# A minibinder for a Cellulomonas STAS domain-containing protein

The target is a STAS domain-containing protein from Cellulomonas.

Target sequence: MPRPRTPAPRPDQHLPAAPTTWSSSAGSVILRPGDRPRLEAAGEVDAALVDPAVIAAVAAASPLGADVDLSRVTFLDARGLRLVLTALDGPGDGGRVLGVVPPAVRTVADAVEVPLTTAAAPAER

Starting binder: PPSAREARAFFLENPDVLEELERIYRTMPEEEAERRIEERFARMEGFSPEQAEAFLRYLRAVYPRSR

Backbone model:
């Protein structure tokens, strides 16, 4: 005798969460969840883009650290730097900055003497 | 210079103060802004003149002034 239909999938069962995007007129941040979370930032990453809820969401999604792609960032203020450090924060090595560190980010990191650990960018987009 | 852990803690633990000082730097004449920022750091427990100077270097790099 034929068997009944398979049960409906249960929620949260190994499905990847959708990316979250925050935007301003001048910049954007994309959080890609997963086993290696990834934060992608572009343009001006500042207090107009990054409110405390953005930082809290990134902290919650990256308890072991996230990889951070800053290659398109053109401006970073203190709020933007806090977002980046929050994303990288984790036990051991935590997360890493992927690929090229642009001049705007390198200037900030050098000025405040904050080292950024870099790694090769993954192939995923 | 601060260790990597101390630098991260400084920025993660002081967001309202550092953002206020950043706004002061952007909105006041450079000499007045730098004086107020140095005075504020001098009143903060657990912060040093080296941290104030590092923050001023950051502000000058990010917000260059016309001369």
């Amino acid at each position: 005798m034929p068997r009944p239909r398979t049960p409906a999938p249960r929620p949260d069962q190994h499905l990847p969460a959708a990316p979250t995007t925050w935007s301003s007129s001048a910049g954007s941040v994309i959080l890609r969840p997963g086993d290696r979370p990834r934060l992608e930032a572009a343009g001006e990453v500042d207090a107009a883009l990054v409110d405390p809820a953005v930082i809290a969401a990134v902290a919650a999604a990256s308890p072991l650290g996230a990889d951070v792609d800053l290659s398109r960032v053109t401006f970073l203020d203190a709020r933007g730097l806090r977002l980046v450090l929050t994303a990288l924060d984790g036990p051991g090595d935590g997360g890493r900055v992927l690929g090229v560190v642009p001049p705007a980010v390198r200037t900030v990191a050098d000025a405040v003497e904050v080292p950024l650990t870099t790694a090769a960018a993954p192939a995923e987009r | 210079p601060p260790s990597a852990r101390e630098a991260r803690a400084f920025f993660l633990e002081n967001p309202d103060v550092l953002e206020e000082l950043e706004r002061i730097y952007r909105t006041m004449p450079e000499e007045e802004a730098e004086r107020r920022i140095e005075e504020r750091f001098a009143r903060m427990e657990g912060f040093s003149p080296e941290q104030a100077e590092a923050f001023l270097r950051y502000l000058r790099a990010v917000y260059p002034r016309s001369r």

All structures and changes in binding described here are computed predictions, not measurements.

## Binder helices 1 and 4

Following A7R/F11I, the binder is predicted to hold the target much more tightly. In binder helix 1, A7 only grazes the target's E113 and V114, whereas arginine reaches E113, lies against it and forms a salt bridge. At position 11, the branched isoleucine keeps phenylalanine's contact with target V112 and exchanges V114 for L85. Binder Y58 loses a hydrogen bond to the backbone of target A78. Both the charge pairing and the new hydrophobic fit could contribute, and the pair is carried forward as the current lead.

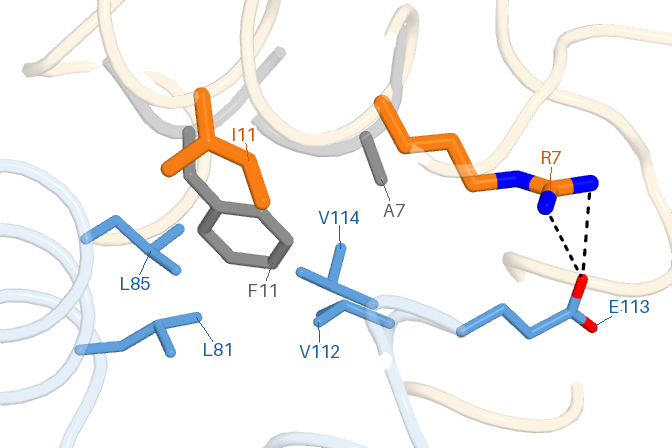
A7R/F11I beside target L85, V112 and E113, with old side chains in gray, new ones in orange and target residues in blue. Only one of the repeated predictions is pictured each time, with dashes for its possible hydrogen bonds; some don't hold up in repeat predictions, and the text doesn't count them.

I'd call Y58F/S66P a predicted winner for binding. In the current lead, Y58 of helix 4 hydrogen-bonds to the backbone of target L76 and rests on T107, V108 and A111. Phenylalanine, lacking the hydroxyl, settles against D77, A78, L81, V108 and V112, a largely nonpolar site that plausibly suits a plain ring. Binder L18 and R57 also gain contacts, with target A78 and A111 respectively, while E19, A54 and F55 give some up. Loop position 66 has no steady target contact with either residue, though an indirect effect remains possible. Both substitutions join the lead.

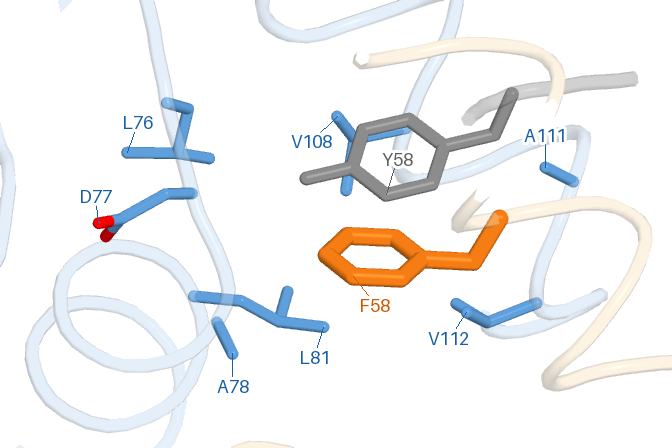
Y58F among target A78, L81, V108 and V112.

With I11Y/L12N, predicted binding goes down sharply. Tyrosine still touches target L85 and V112, but asparagine loses leucine's contact with T86 while forming a hydrogen bond to D89. The salt bridge from binder R7 to target E113 disappears, as do contacts from binder L18 and Y63. Polar groups next to L85 may cost more than the hydrogen bond returns, although the two substitutions cannot be judged separately. The lead keeps I11 and L12.

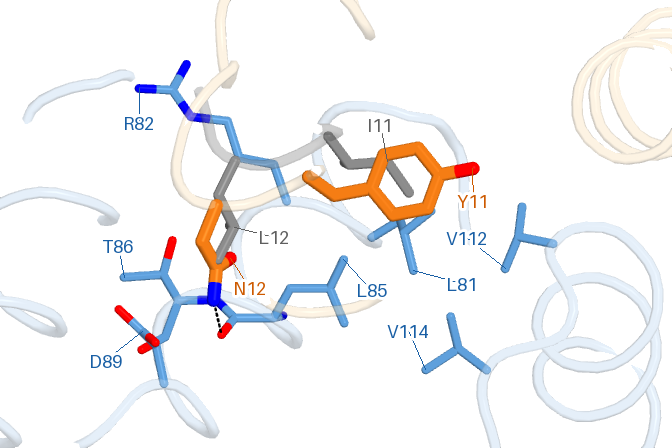
I11Y/L12N near target L85, T86, D89 and V112.

For the A54V/R57Y variant, the modelled interface binds far worse. Valine in helix 4 reaches target V112, which alanine hardly does, but binder I11 loses its own contact with that residue. R57 offers a hydrogen bond to the backbone of target A111 and a salt bridge to E113, while tyrosine merely leans on A111. Lost polar interactions and crowding around V112 are both reasonable explanations, and neither substitution is kept.

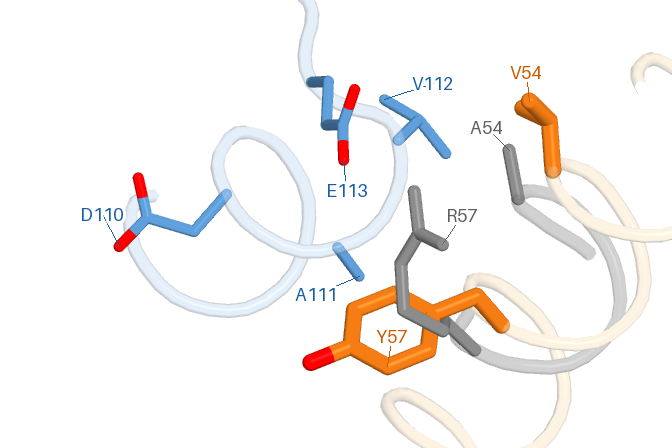
A54V/R57Y beside target A111, V112 and E113.

## The surface facing target A78

Here L18P lowers predicted binding steeply. L18, in binder helix 2, rests on target A78, and with proline the complex has no reliable modelled arrangement. Proline lacks the backbone NH that a helix uses for hydrogen bonding, so it may distort the segment that also presents E19 and E22 to the target. L18 stays.

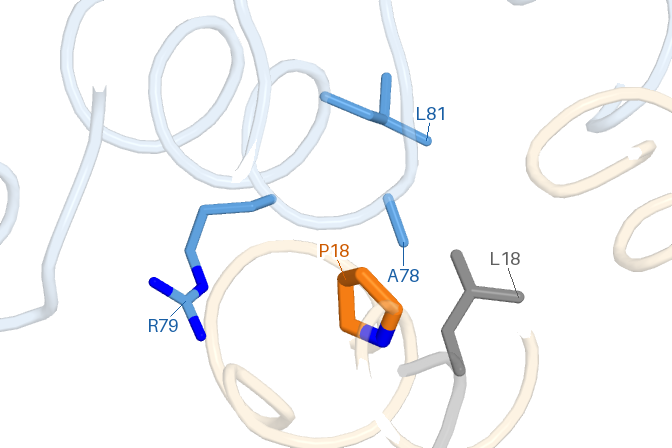
L18P near target A78, R79 and L81, with the variant laid onto the earlier design's pose.

The interaction made by the A4N/F58L variant is predicted to lose much of its strength against the current lead. Binder A4 normally sits against target P115, and F58 spans the site around L81 and V108. The variant cannot be placed with confidence, so its contacts are unknown. Leucine may fill the site less well than a ring, or asparagine may suit the nonpolar P115 poorly. The pair is dropped.

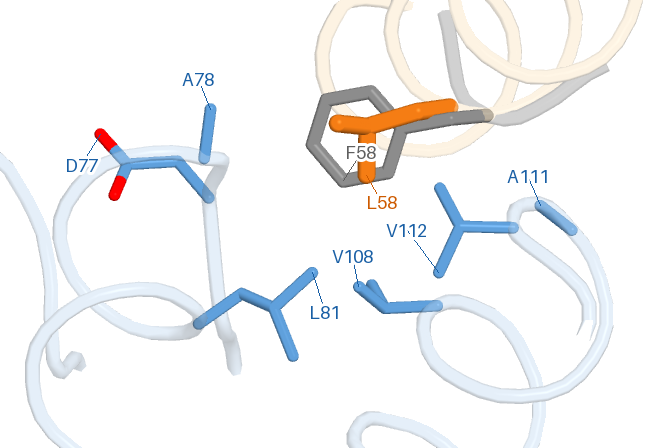
F58L among target A78, L81, V108 and V112.

## The binder's N-terminal region

Following P2L, the binder is expected to bind more tightly. Neither proline nor leucine at this loop position makes steady contact with the target, and the only contact changes are losses: binder R8 leaves target L85, and binder L18 leaves A78. The contacts therefore do not explain the gain. P2L is carried into the current lead.

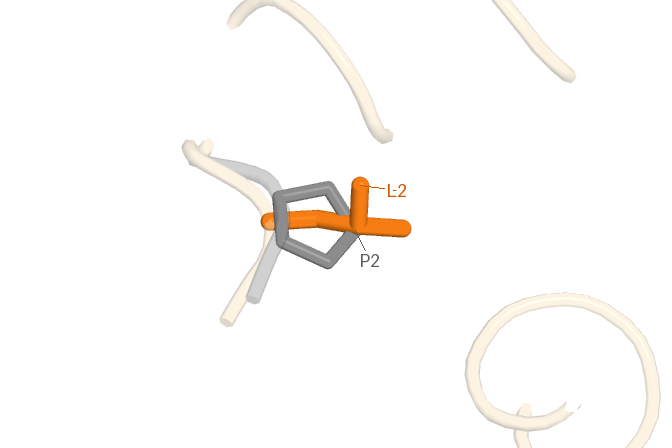
P2L, with no target residue close enough to be drawn.

I'd call R5E/R7G a loser for predicted binding. Position 5 in helix 1 stays clear of the target with either charge. R7 in the current lead lies against target E113 and hydrogen-bonds to its backbone, whereas glycine only brushes V114. Binder I11 loses V112 and picks up R82, and binder R57 stops packing against E113. Removing the arginine is the more direct explanation, and glycine may also loosen the helix. The lead is unchanged.

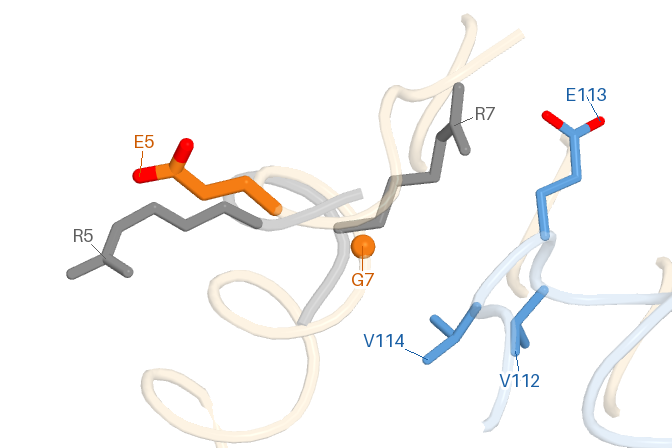
R5E/R7G, with target V112, E113 and V114 drawn.

With P1S/R7G, computed binding falls a long way. Glycine again gives up the hold of R7 on target E113, and binder I11 again loses V112. Serine at the tip of the binder just reaches E113, unlike proline, and the L2 backbone gains a hydrogen bond to it, but these apparently do not compensate. This pair is also set aside.

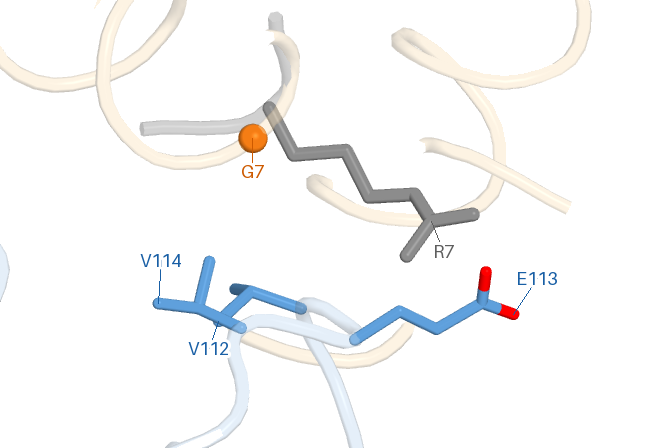
R7G beside target V112, E113 and V114.

For the P1S/E31A variant, the interface is predicted to bind about as well as before. Neither binder position 1 nor position 31, in helix 3, touches the target steadily before or after. Since P1S appears tolerated here, R7G becomes the likelier cause of the preceding loss. The current lead stands.

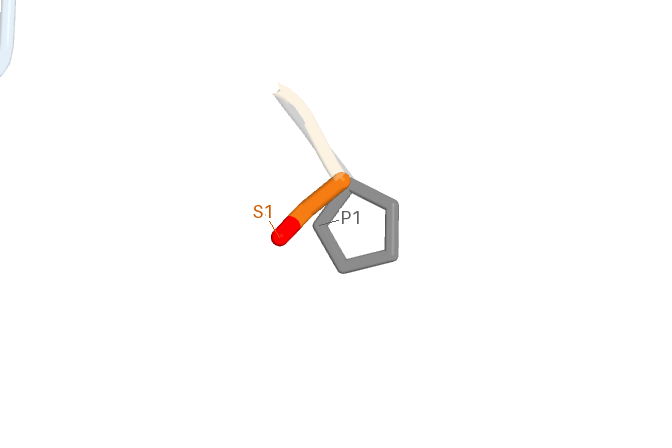
P1S, with no target residue near enough to be drawn.

Here A4P lowers modelled binding substantially. Proline touches target P115 just as alanine does, and the only contact lost is the packing of binder R57 against target E113. That hardly accounts for so large a drop, although proline might alter how helix 1 begins. A4 is retained.

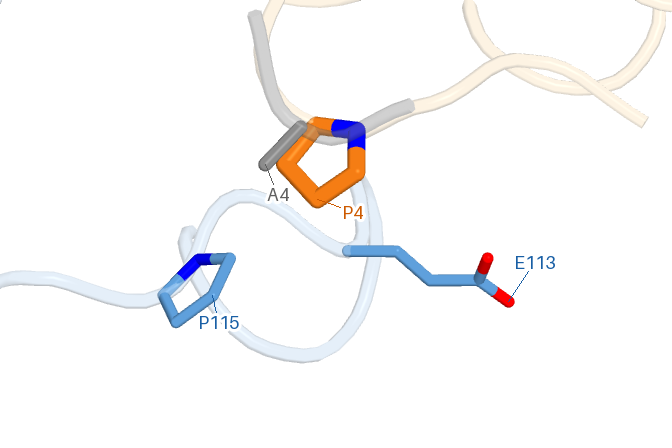
A4P beside target E113 and P115.

## Contacts along the target's helices

The interaction made by the L12R variant is computed to be far weaker than that of the current lead. Binder L12 covers target L85, T86 and D89. Arginine could in principle pair with D89, yet no dependable bound position emerges. Together with the earlier asparagine variant, this suggests that position 12 needs hydrophobic cover for L85 more than a polar partner for D89. Leucine remains.

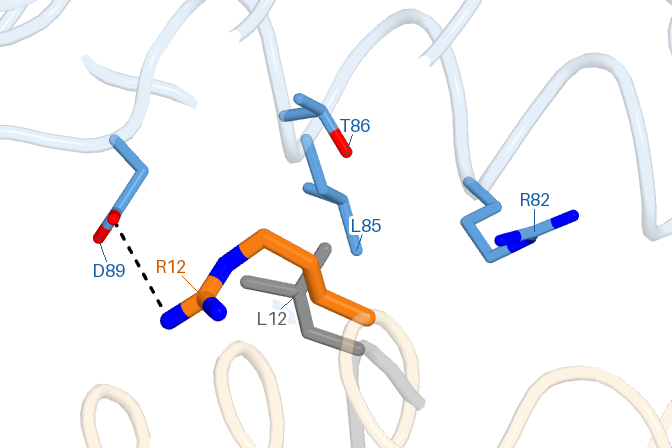
L12R near target R82, L85, T86 and D89.

Following E22W/F58I, the binder is predicted to bind much less tightly. E22 in helix 2 sits uncomfortably near the like charge of target D77, but it also touches A78 and hydrogen-bonds to its backbone. Tryptophan removes the repulsion at the price of that acceptor group and adds bulk, while isoleucine replaces the broad ring of F58. The resulting complex is too uncertain to show which matters more, and neither is adopted.

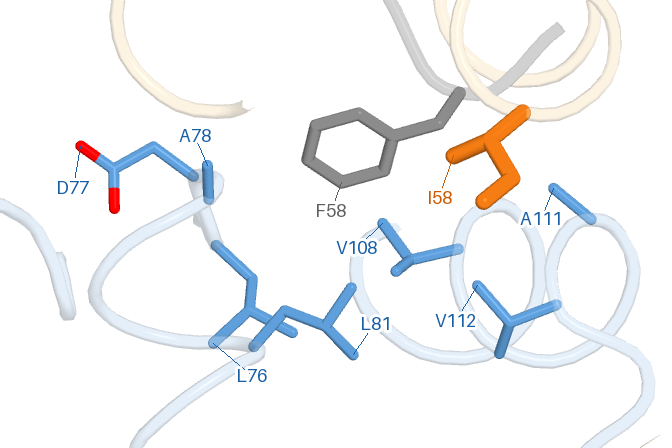
F58I among target D77, A78, L81, V108 and V112.

I'd call E19R/F58L a heavy loser for expected binding. Binder E19 forms salt bridges with target R79 and R82, so arginine would bring positive charge to an already positive patch. Position 58 again loses its ring, and again the model finds no trustworthy placement. Either substitution could be responsible, and the lead keeps E19 and F58.

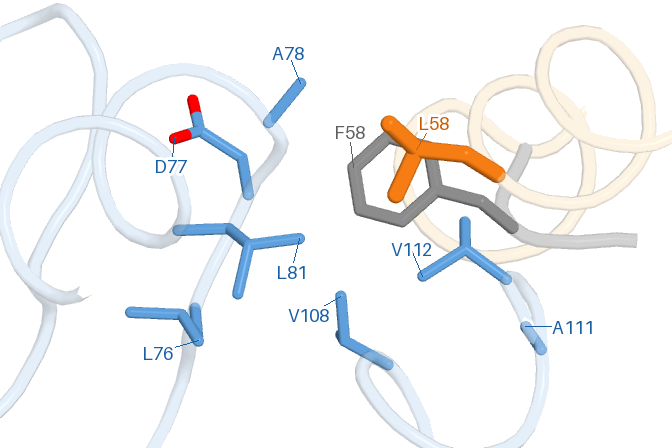
F58L near target A78, L81, V108 and V112.

With A61I, predicted binding drops markedly. Alanine in helix 4 makes only glancing contact with target T107 and A111, and the larger isoleucine does no more. Binder R8 regains target L85, while binder R57 loses its packing against E113. A beta-branched side chain may fit this part of the helix poorly, but the contacts leave the size of the loss unexplained. A61 stays.

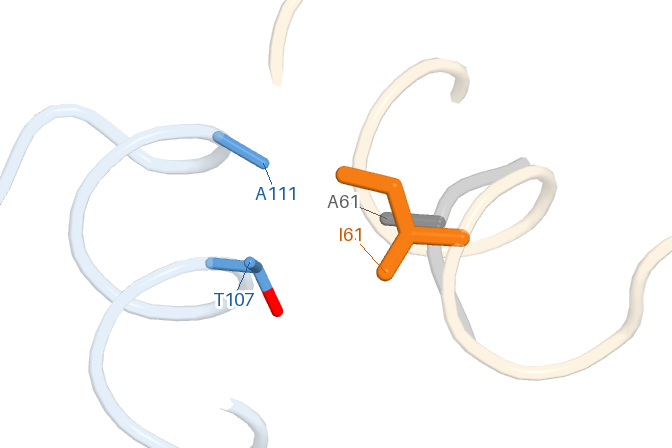
A61I beside target T107 and A111.

For the F58N/V62K variant, the computed interface binds much worse. Asparagine keeps only target V108 from the site that phenylalanine fills. Lysine preserves valine's contact with F75 and adds a hydrogen bond to the L76 backbone. Binder R7, R8 and E19 also make new contacts, but I11 loses target L81 and R57 lets go of A111. The new interactions probably cannot replace the lost hydrophobic packing, and the pair is not carried forward.

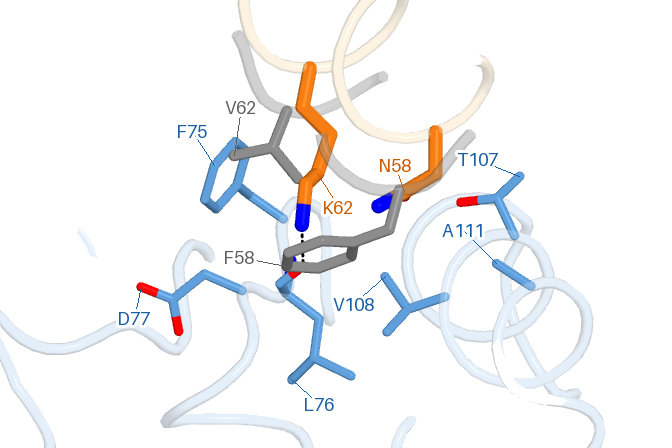
F58N/V62K near target F75, L76 and V108, with the old binder laid onto the new pose.

## The interface as a whole

The best design carries P2L/A7R/F11I/Y58F/S66P. It is predicted to bind far better than the starting binder, with a confidently modelled interface.

Final binder: PLSARERRAFILENPDVLEELERIYRTMPEEEAERRIEERFARMEGFSPEQAEAFLRFLRAVYPRPR

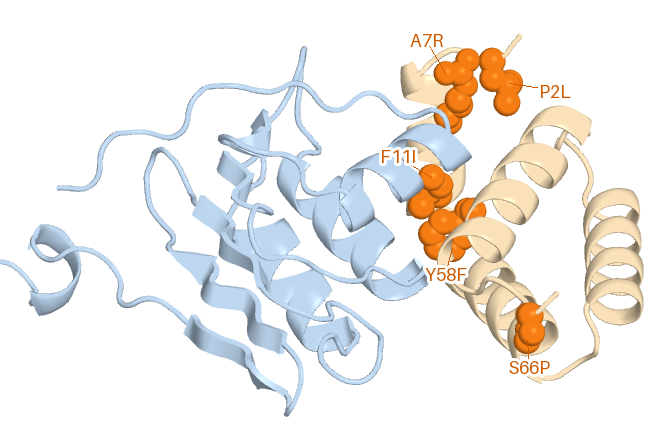
The final complex, with the target in pale blue, the binder in pale orange and side chains that differ from the start as orange spheres.

The predictions favor a hydrophobic center, with binder I11 and F58 sharing target L81 and V112, and I11 and L12 covering L85. Every variant that replaces F58 fares much worse, though each also carries a second substitution. Binder A4 on target P115, P15 on R82, and V62 and Y63 on F75 extend this packing.

Around that center, the predictions favor complementary polar side chains: arginines at binder positions 7 and 57 for target E113 and the nearby backbone, and glutamate at 19 for R79 and R82. E22 supplies a hydrogen bond to A78 despite its nearness to D77. Leucine at position 2 helps without an evident contact.

The models argue against proline at binder position 4 or 18, arginine at 12 and isoleucine at 61. Less directly, they discourage glycine at 7, the loss of the charges at 19 and 57, and any trade of hydrophobic packing at 11, 12 or 58 for an extra hydrogen bond.